# Nanobody design against a bacterial HEPN domain-containing protein

The target was a HEPN domain-containing protein from bacteria.

Target sequence: MKEFAATEWQRALRTLASGSQLVDTDPDSAASRAYYAAFHALTALFALRGQTFSKHSALRGALHRELIKTGQWSADIGRSYDFLIDMRETGDYGGLISVSQNDAGMALAKAESIIEAVKQYCPEFA

Starting nanobody, numbered sequentially along the chain: QVQLVESGGGLVQAGGSLRLSCAASGSTSSINTMGWYRQAPGKQRELVAAIFSGGGIVYADSVKGRFTLSRDNAKNTVYLQMNSLKPEDTAVYYCNVFARRSYWGQGTQVTVSS

Predicted complex (target, then binder):
């Protein structure tokens, strides 16, 4: 679990960097990367607590139930993750609806704030 | 509204060292990520190293242990210390800053002769 969590944490950081460099040229991909960066960071957090998930919705549920509704994290973090889900779905529409550069930039900023919250919560990642 | 000034680079023999620097100015309070990418002729641009506002650092596997990224927060400057350089490191190196938008430097050539 610790090795898996460390691997997922590094994947979160690499994915965030990948998205950040795409924001101007491919905002749809940047938004997708922002979502996956936050997803991998949260996966790393829950793996340190002995939890793994087979579905993305189960991870979202655990975030809200165990960290947001308990008051350990502000509701803004939960809203940020839900924003990322919405942006990933928009970017996955294959050109019918596209993510703006501004929304992709906001997605990446929100992903970084979630990653920061994970880092503060899990000193192992310092 | 972020301006980048890159310095460093040049020609060096294999096994040598170079230090790149990239200073950001302008609206720097919103900077989330600073780092370096490189592009060799005929290849796609690839991540070399990046540092995030919370202090996390990521390296490409090909440079781990040889390259060190550091940040001087007072100067909004990142440094890439490149040790044990190989001919495969030959590329144009670009500074990248993310602050809601992506900002790129003009690039600096690094050439490693065998």
């Amino acid at each position: 679990m610790k090795e898996f969590a460390a691997t997922e944490w590094q994947r979160a950081l690499r994915t965030l960097a990948s998205g950040s460099q795409l924001v101007d040229t491919d905002p749809d991909s940047a938004a997708s990367r922002a979502y996956y960066a936050a997803f991998h960071a949260l996966t790393a957090l829950f793996a340190l607590r002995g939890q793994t998930f087979s579905k993305h919705s189960a991870l979202r549920g655990a975030l809200h139930r165990e960290l947001i509704k308990t008051g350990q994290w502000s509701a803004d973090i939960g809203r940020s993750y839900d924003f990322l889900i919405d942006m990933r779905e928009t970017g996955d529409y294959g050109g019918l609806i596209s993510v703006s550069q501004n929304d992709a930039g906001m997605a990446l900023a929100k992903a970084e704030s979630i990653i920061e919250a994970v880092k503060q919560y899990c000193p192992e990642f310092a | 509204q972020v301006q980048l000034v890159e310095s460093g680079g040049g020609l060096v023999q294999a096994g040598g060292s170079l230090r790149l620097s990239c200073a950001a100015s302008g609206s720097t309070s919103s900077i989330n990520t600073m780092g370096w990418y490189r592009q060799a002729p005929g290849k796609q641009r690839e991540l070399v190293a990046a540092i995030f506002s919370g202090g996390g650092i990521v390296y490409a596997d090909s440079v781990k242990g040889r390259f060190t990224l550091s940040r001087d927060n007072a100067k909004n400057t990142v440094y890439l210390q490149m040790n044990s350089l190989k001919p495969e490191d030959t590329a144009v190196y670009y500074c990248n800053v993310f602050a809601r938008r992506s900002y790129w430097g003009q690039g600096t050539q690094v050439t490693v002769s065998s």

All structures here were predicted, and the binding outcomes were computed from them rather than measured.

## The CDR2 and CDR3 loops

The first trial changed the binder's phenylalanine 98 to tyrosine, in CDR3, and predicted binding worsened. The starting design had no reliable placement on the target, and adding a ring hydroxyl did not supply one, so no contact explained the decline. The starting design remained the reference, the design against which the next mutation was judged.

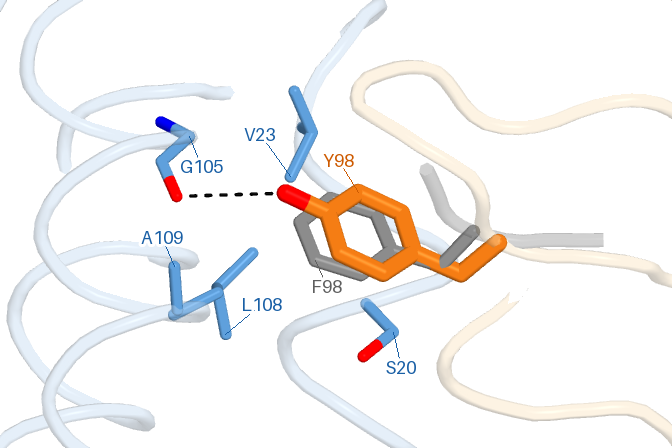
Phenylalanine 98 to tyrosine with target Ser20, Val23 and Leu108, showing the old side chain in gray, the new one in orange and target residues in blue. Here and below, any dashes link polar atoms that lie close in one sampled model; the text follows the consensus of the predictions, so the two can differ.

Isoleucine 57 to lysine, in CDR2, was probably indistinguishable from the reference in predicted binding. The lysine only grazed the target's Gln10 and Leu13, apparently too little to matter, and it was not kept.

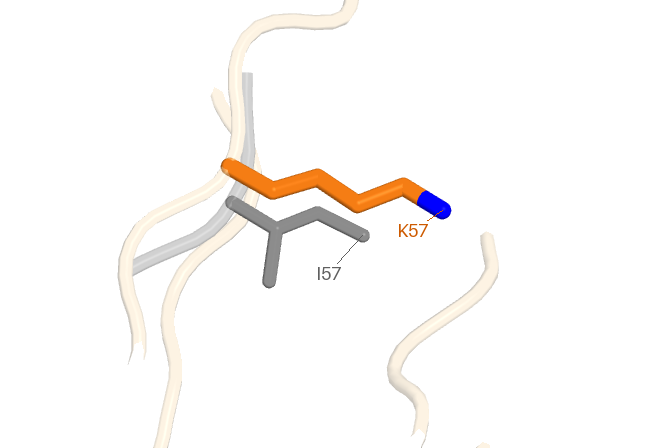
Isoleucine 57 to lysine, with no target residue near enough to draw.

With glycine 54 to serine, also in CDR2, the binder's computed affinity fell. Neither version settled into a trustworthy pose, which left the cost of the small polar side chain unexplained.

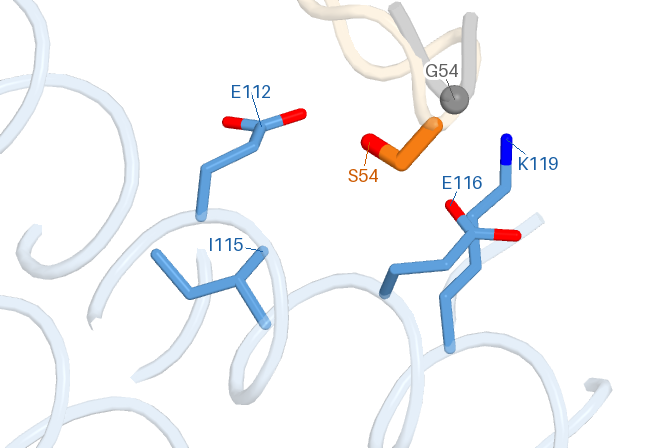
Glycine 54 to serine with target Glu112, Ile115, Glu116 and Lys119.

For phenylalanine 98 to leucine, the prediction was that binding deteriorated. Leucine kept the position hydrophobic while removing its aromatic ring, but the placement stayed too uncertain to trace the result to a contact.

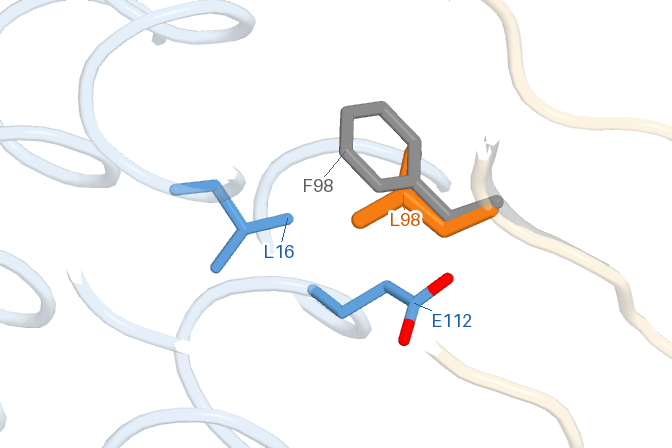
Phenylalanine 98 to leucine with target Leu16 and Glu112, the old binder overlaid on the new pose.

The next trial took serine 53 to tyrosine, and modelled binding worsened. This put a bulky ring in place of a small CDR2 side chain, again without a dependable pose to interpret. The reference was still the starting design.

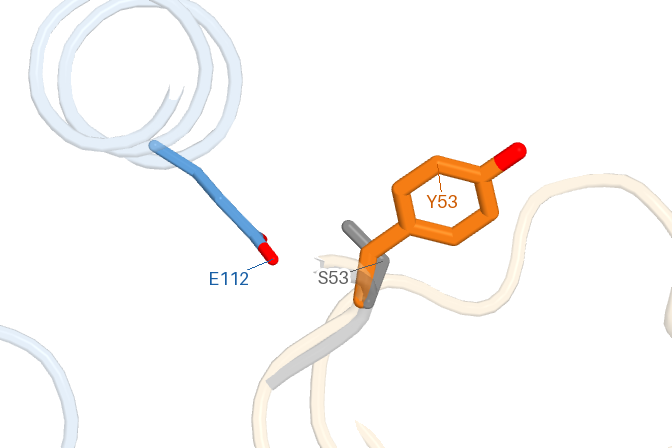
Serine 53 to tyrosine with target Glu112.

Glycine 54 to tyrosine was predicted to bind far more tightly than the reference. The binder now had a defined pose, with Tyr54 packed against the target's Trp9, Leu13, Glu116 and Lys119. A broad ring can cover both hydrophobic residues and the carbon stems of charged ones, and it probably anchored CDR2 across these two helical stretches as glycine and serine could not. This design became the reference.

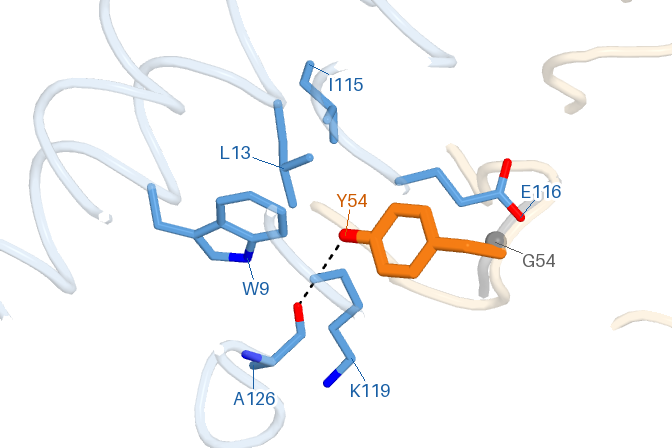
Glycine 54 to tyrosine with target Trp9, Leu13, Glu116 and Lys119.

## Around the target's Glu112, Leu13 and Arg14

When the binder was modified by asparagine 32 to aspartate, in CDR1, its expected affinity fell. Asn32 had only brushed the target's Ala109 and Glu112, whereas Asp32 packed against Glu112. That closer contact brought two negative charges together, a likely reason for the loss, and asparagine stayed.

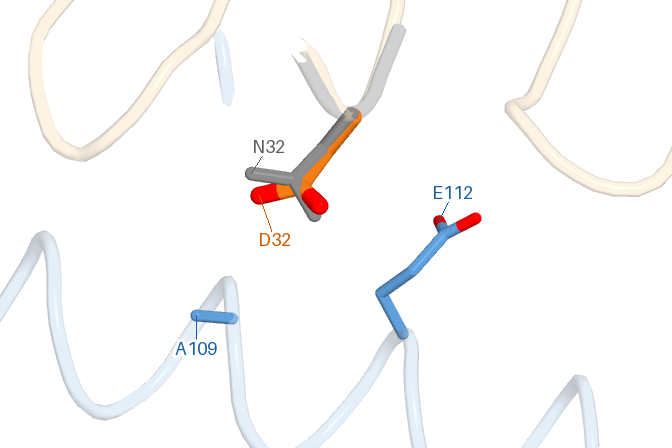
Asparagine 32 to aspartate with target Ala109 and Glu112.

The result for valine 58 to serine was a sharp deterioration in predicted binding. Val58, in CDR2, had rested on the target's Leu13 and Arg14, and with serine the binder no longer had a reliable pose. The branched hydrocarbon probably provided packing that a small hydroxyl side chain could not replace, so valine was retained.

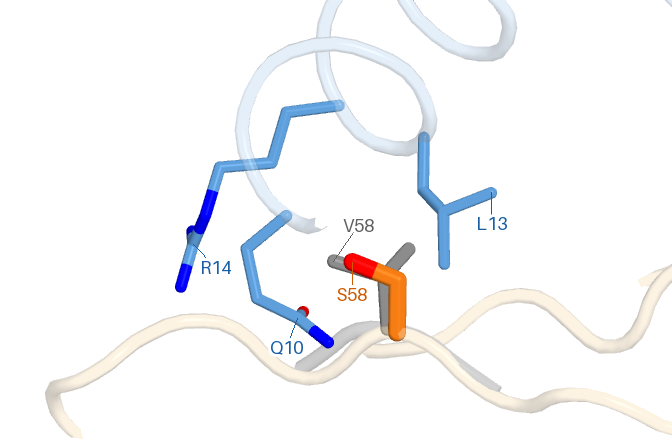
Valine 58 to serine with target Gln10, Leu13 and Arg14.

Glycine 56 to glutamine came next, and computed binding improved greatly. The glycine had made no consistent contact. Gln56 packed on the target's Trp9 and Leu13 and hydrogen-bonded to Lys119 and the backbone of Ala126, a reach that suited a long side chain with an amide tip.

Elsewhere, the binder's Tyr54 left Leu13 and joined Phe52 in packing on the target's Glu112, while binder Arg101 gained contact with target Asp24. The benefit may therefore have included a better seating of the whole binder. Gln56 was carried forward with Tyr54 as the reference.

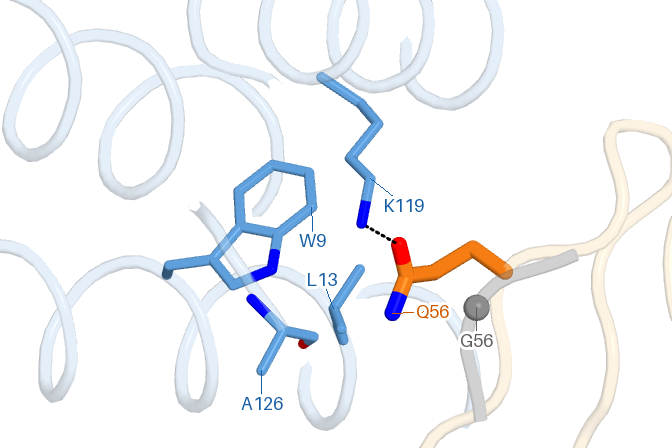
Glycine 56 to glutamine with target Trp9, Leu13, Lys119 and Ala126.

Tyrosine 54 to asparagine was modelled as much looser than the reference. The ring had lain against the target's Glu112, Glu116 and Lys119. Asparagine still touched Lys119, and it hydrogen-bonded to Glu116 and, through its backbone, to Lys119, but neither it nor binder Phe52 packed on Glu112. Binder Gln56 traded its bonds to Lys119 and Ala126 for bonds to target Trp9 and the Phe125 backbone. The new polar contacts apparently could not make up for the ring, and tyrosine stayed.

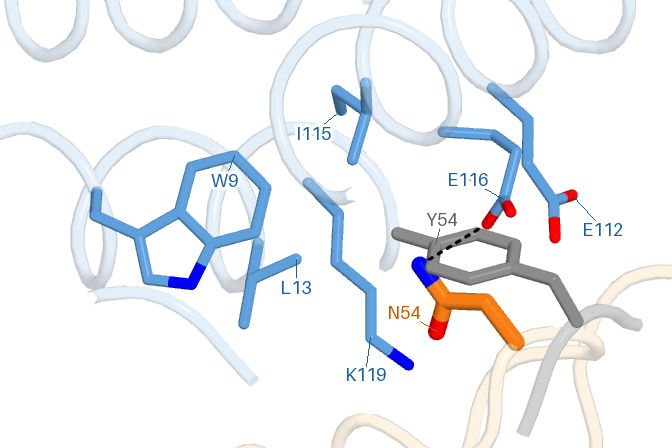
Tyrosine 54 to asparagine with target Glu112, Glu116 and Lys119.

With tyrosine 59 to glutamine, the binder's predicted affinity fell steeply. Both residues bonded to the target's Arg14 through their own backbone, so the direct contact did not explain the result. The binder's framework Leu47 did lose its packing on target Ala17, suggesting that the tyrosine helped support the neighbouring binder surface. The mutation was dropped.

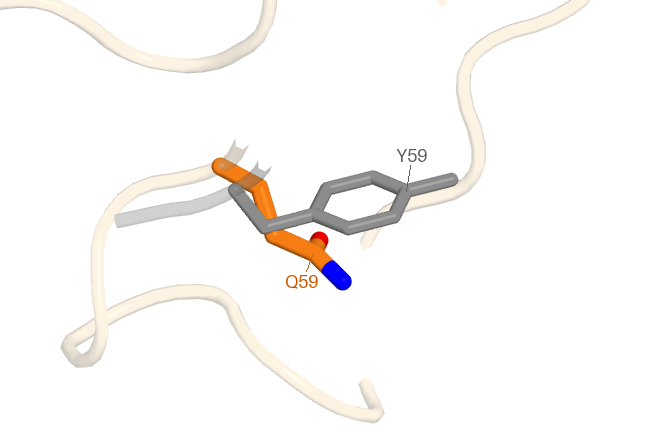
Tyrosine 59 to glutamine, with no target residue within drawing range.

For phenylalanine 52 to tyrosine, expected binding deteriorated greatly. Both CDR2 rings packed on the target's Leu13, Leu16 and Glu112, and the tyrosine added hydrogen bonds to the backbone of Leu13 and Ala17. Backbone groups in a helix are usually already paired, so those bonds may have repaid little of the cost of fitting a hydroxyl into a largely hydrophobic site. Phenylalanine was kept.

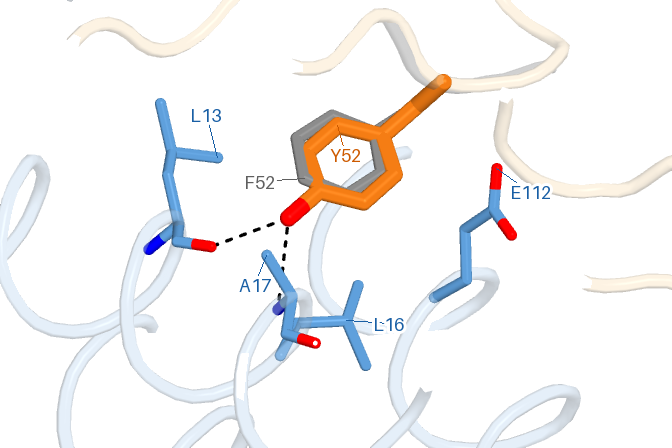
Phenylalanine 52 to tyrosine with target Leu13, Leu16, Ala17 and Glu112.

## CDR3 and the target's Gln21 and Asp24

The following trial changed asparagine 96 to glycine, at the base of CDR3, and predicted binding improved. Neither residue made a lasting contact with the target. Further along the loop, binder Ser102 gained a hydrogen bond to target Asp24 and stopped packing on Gln21, while binder Arg101 lost its contact with Asp24. Removing the side chain may have let the loop settle differently, an indirect effect. Gly96 entered the reference.

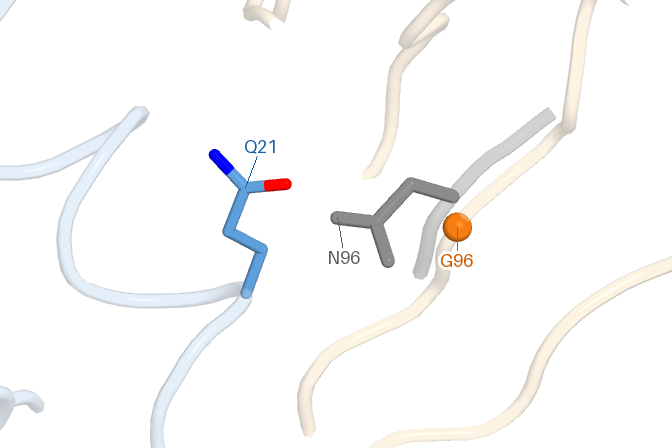
Asparagine 96 to glycine with target Gln21.

Serine 102 to alanine was probably tighter than the reference, according to the prediction. Ser102 had bonded to the target's Asp24 through both backbone and side chain, and alanine kept only the backbone bond. The contacts did not explain the gain, although an exposed hydroxyl bond competes with water and can be worth little. Ala102 was carried into the reference.

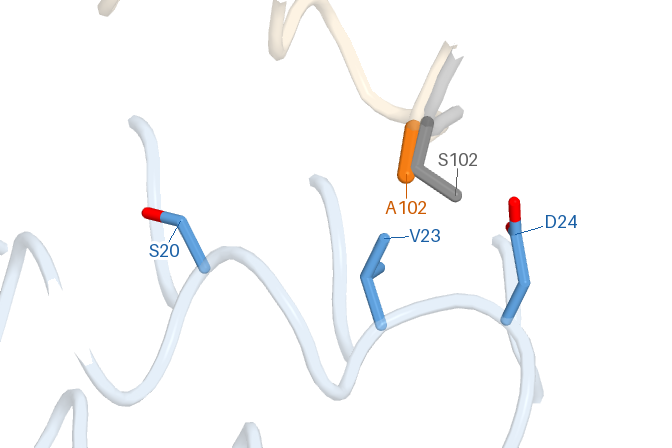
Serine 102 to alanine with target Ser20, Val23 and Asp24.

## The target's helical surface from Ser20 to Lys119

Asparagine 32 to phenylalanine lowered the binder's computed affinity. Asn32 by then packed on the target's Ala109, and the ring extended that contact to Leu108 and Glu112. However, binder Thr33 lost its hydrogen bond to Glu112, and binder Phe52 lost its packing on Ala17 and Glu112. The extra bulk seemed to displace more useful neighbours, so the reference was unchanged.

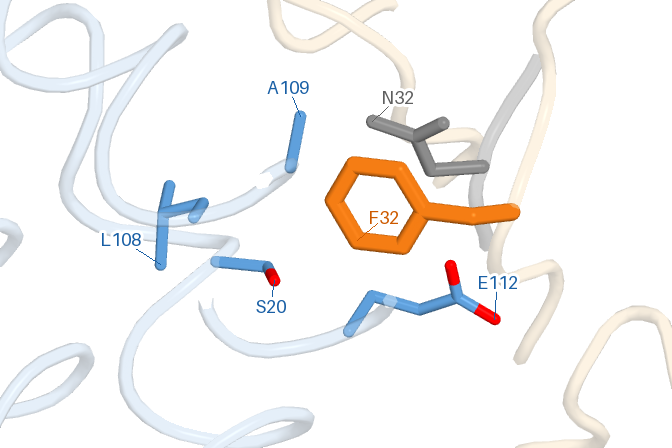
Asparagine 32 to phenylalanine with target Leu108, Ala109 and Glu112.

The outcome of tyrosine 54 to leucine was a large deterioration in modelled binding. Tyrosine spanned the target's Glu112 and Glu116, but leucine reached only Glu116, and binder Gln56 lost its bonds to target Lys119 and Ala126. Hydrophobicity alone appeared insufficient here, and the ring, which may also have helped position Gln56, was retained.

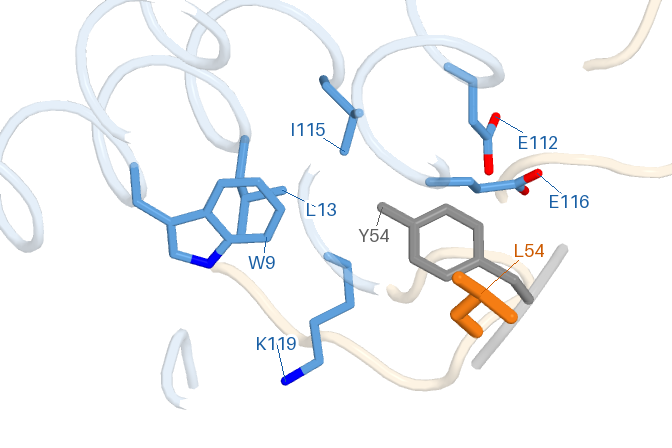
Tyrosine 54 to leucine with target Glu112, Glu116 and Lys119.

Another trial took serine 53 to alanine, and predicted binding worsened. The backbone bond to the target's Glu112 survived, but the side-chain bond went with the hydroxyl. Binder Thr33 also lost its bond to Glu112, and binder Arg100 came away from target Gly105 and Met106. Unlike the hydroxyl at position 102, this one seemed to belong to a network that steadied the interface, and it was kept.

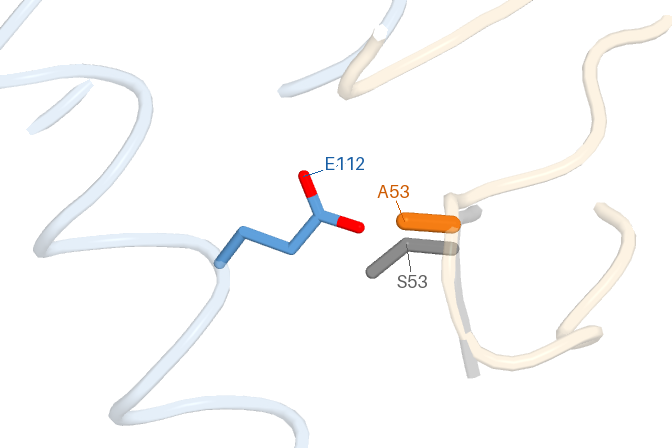
Serine 53 to alanine with target Glu112.

Phenylalanine 98 to asparagine was expected to bind far more loosely than the reference. Phe98 had packed on the target's Ser20 and Gln21, and without it the pose became uncertain. A small amide probably could not fill the ring's place against the helix, so phenylalanine remained.

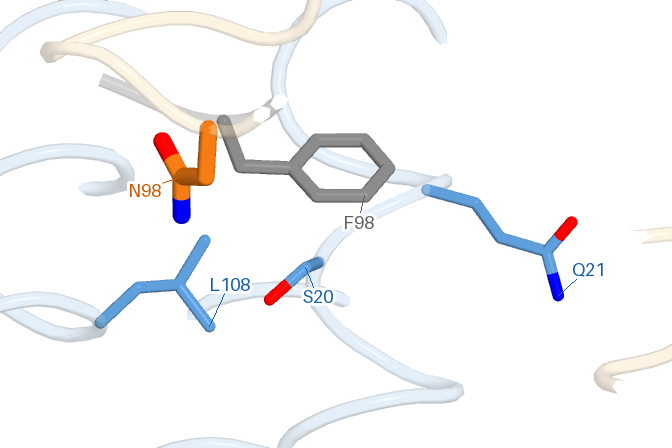
Phenylalanine 98 to asparagine with target Ser20, Gln21 and Leu108, the variant overlaid on the earlier design's pose.

With tyrosine 54 to lysine, the binder's predicted affinity fell. Lysine packed on the target's Glu116 but not Glu112, and binder Thr33 lost its bond to Glu112. The positive charge near two glutamates may explain why lysine cost less than leucine, but it formed no salt bridge and was not adopted.

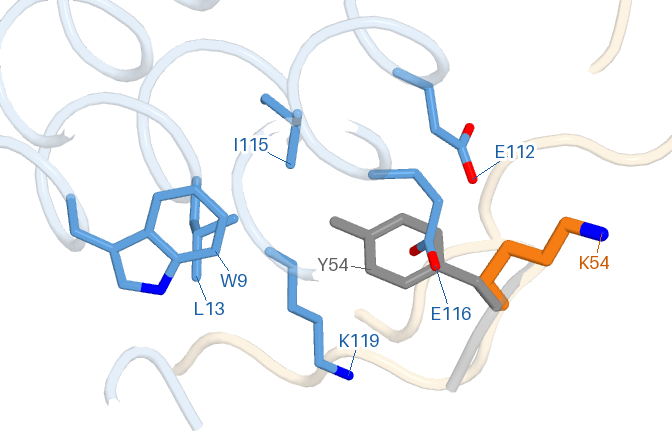
Tyrosine 54 to lysine with target Glu112, Glu116 and Lys119.

## What the predictions favor at this interface

The best design combined glycine 54 to tyrosine, glycine 56 to glutamine, asparagine 96 to glycine and serine 102 to alanine. It had a confidently modelled interface and was predicted to bind far better than the start.

Final sequence: QVQLVESGGGLVQAGGSLRLSCAASGSTSSINTMGWYRQAPGKQRELVAAIFSYGQIVYADSVKGRFTLSRDNAKNTVYLQMNSLKPEDTAVYYCGVFARRAYWGQGTQVTVSS

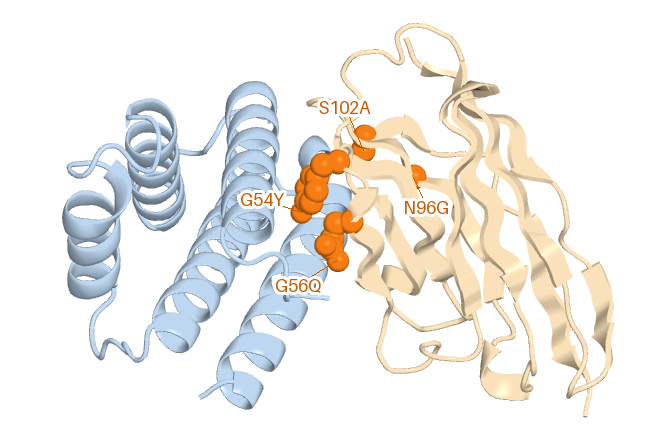
The final complex, with the target in pale blue, the binder in pale orange and the side chains that differ from the start as orange spheres.

The predictions favored a binder that bridged two helical stretches of the target, Trp9 to Asp24 and Gln101 to Lys119, with CDR2 carrying much of the interface. At binder position 54 they preferred tyrosine, lying across target Glu112 and Glu116, to glycine, serine, asparagine, leucine or lysine. At 56 they favored glutamine, long enough to pack on target Leu13 and bond to Lys119 and the Ala126 backbone.

The target's patch of Leu13, Leu16 and Ala17 suited the binder's nonpolar Phe52, with Val58 alongside on Leu13 and Arg14. Target Glu112 drew hydrogen bonds from binder Thr33 and Ser53, and a modest, neutral residue fared best nearby at 32. In CDR3 the models favored phenylalanine at 98 against target Ser20 and Gln21, glycine at 96, and alanine at 102, whose backbone bonded to target Asp24.

The binder's framework also took part, although it was not varied. Tyr37, Arg45 and Trp104 met target Gln21, Leu47 packed on target Arg14 and Ala17, and Asp61 formed a salt bridge with Arg14, which also lay close to the like charge of binder Lys64.

The predictions argued against acid or bulk at binder position 32, polar replacements at 52, 58 and 98, and giving up the hydroxyl of Ser53 or the ring of Tyr59. Above all, they disfavored adding hydrogen bonds or contacts at the expense of the packing and bonding around the target's Glu112.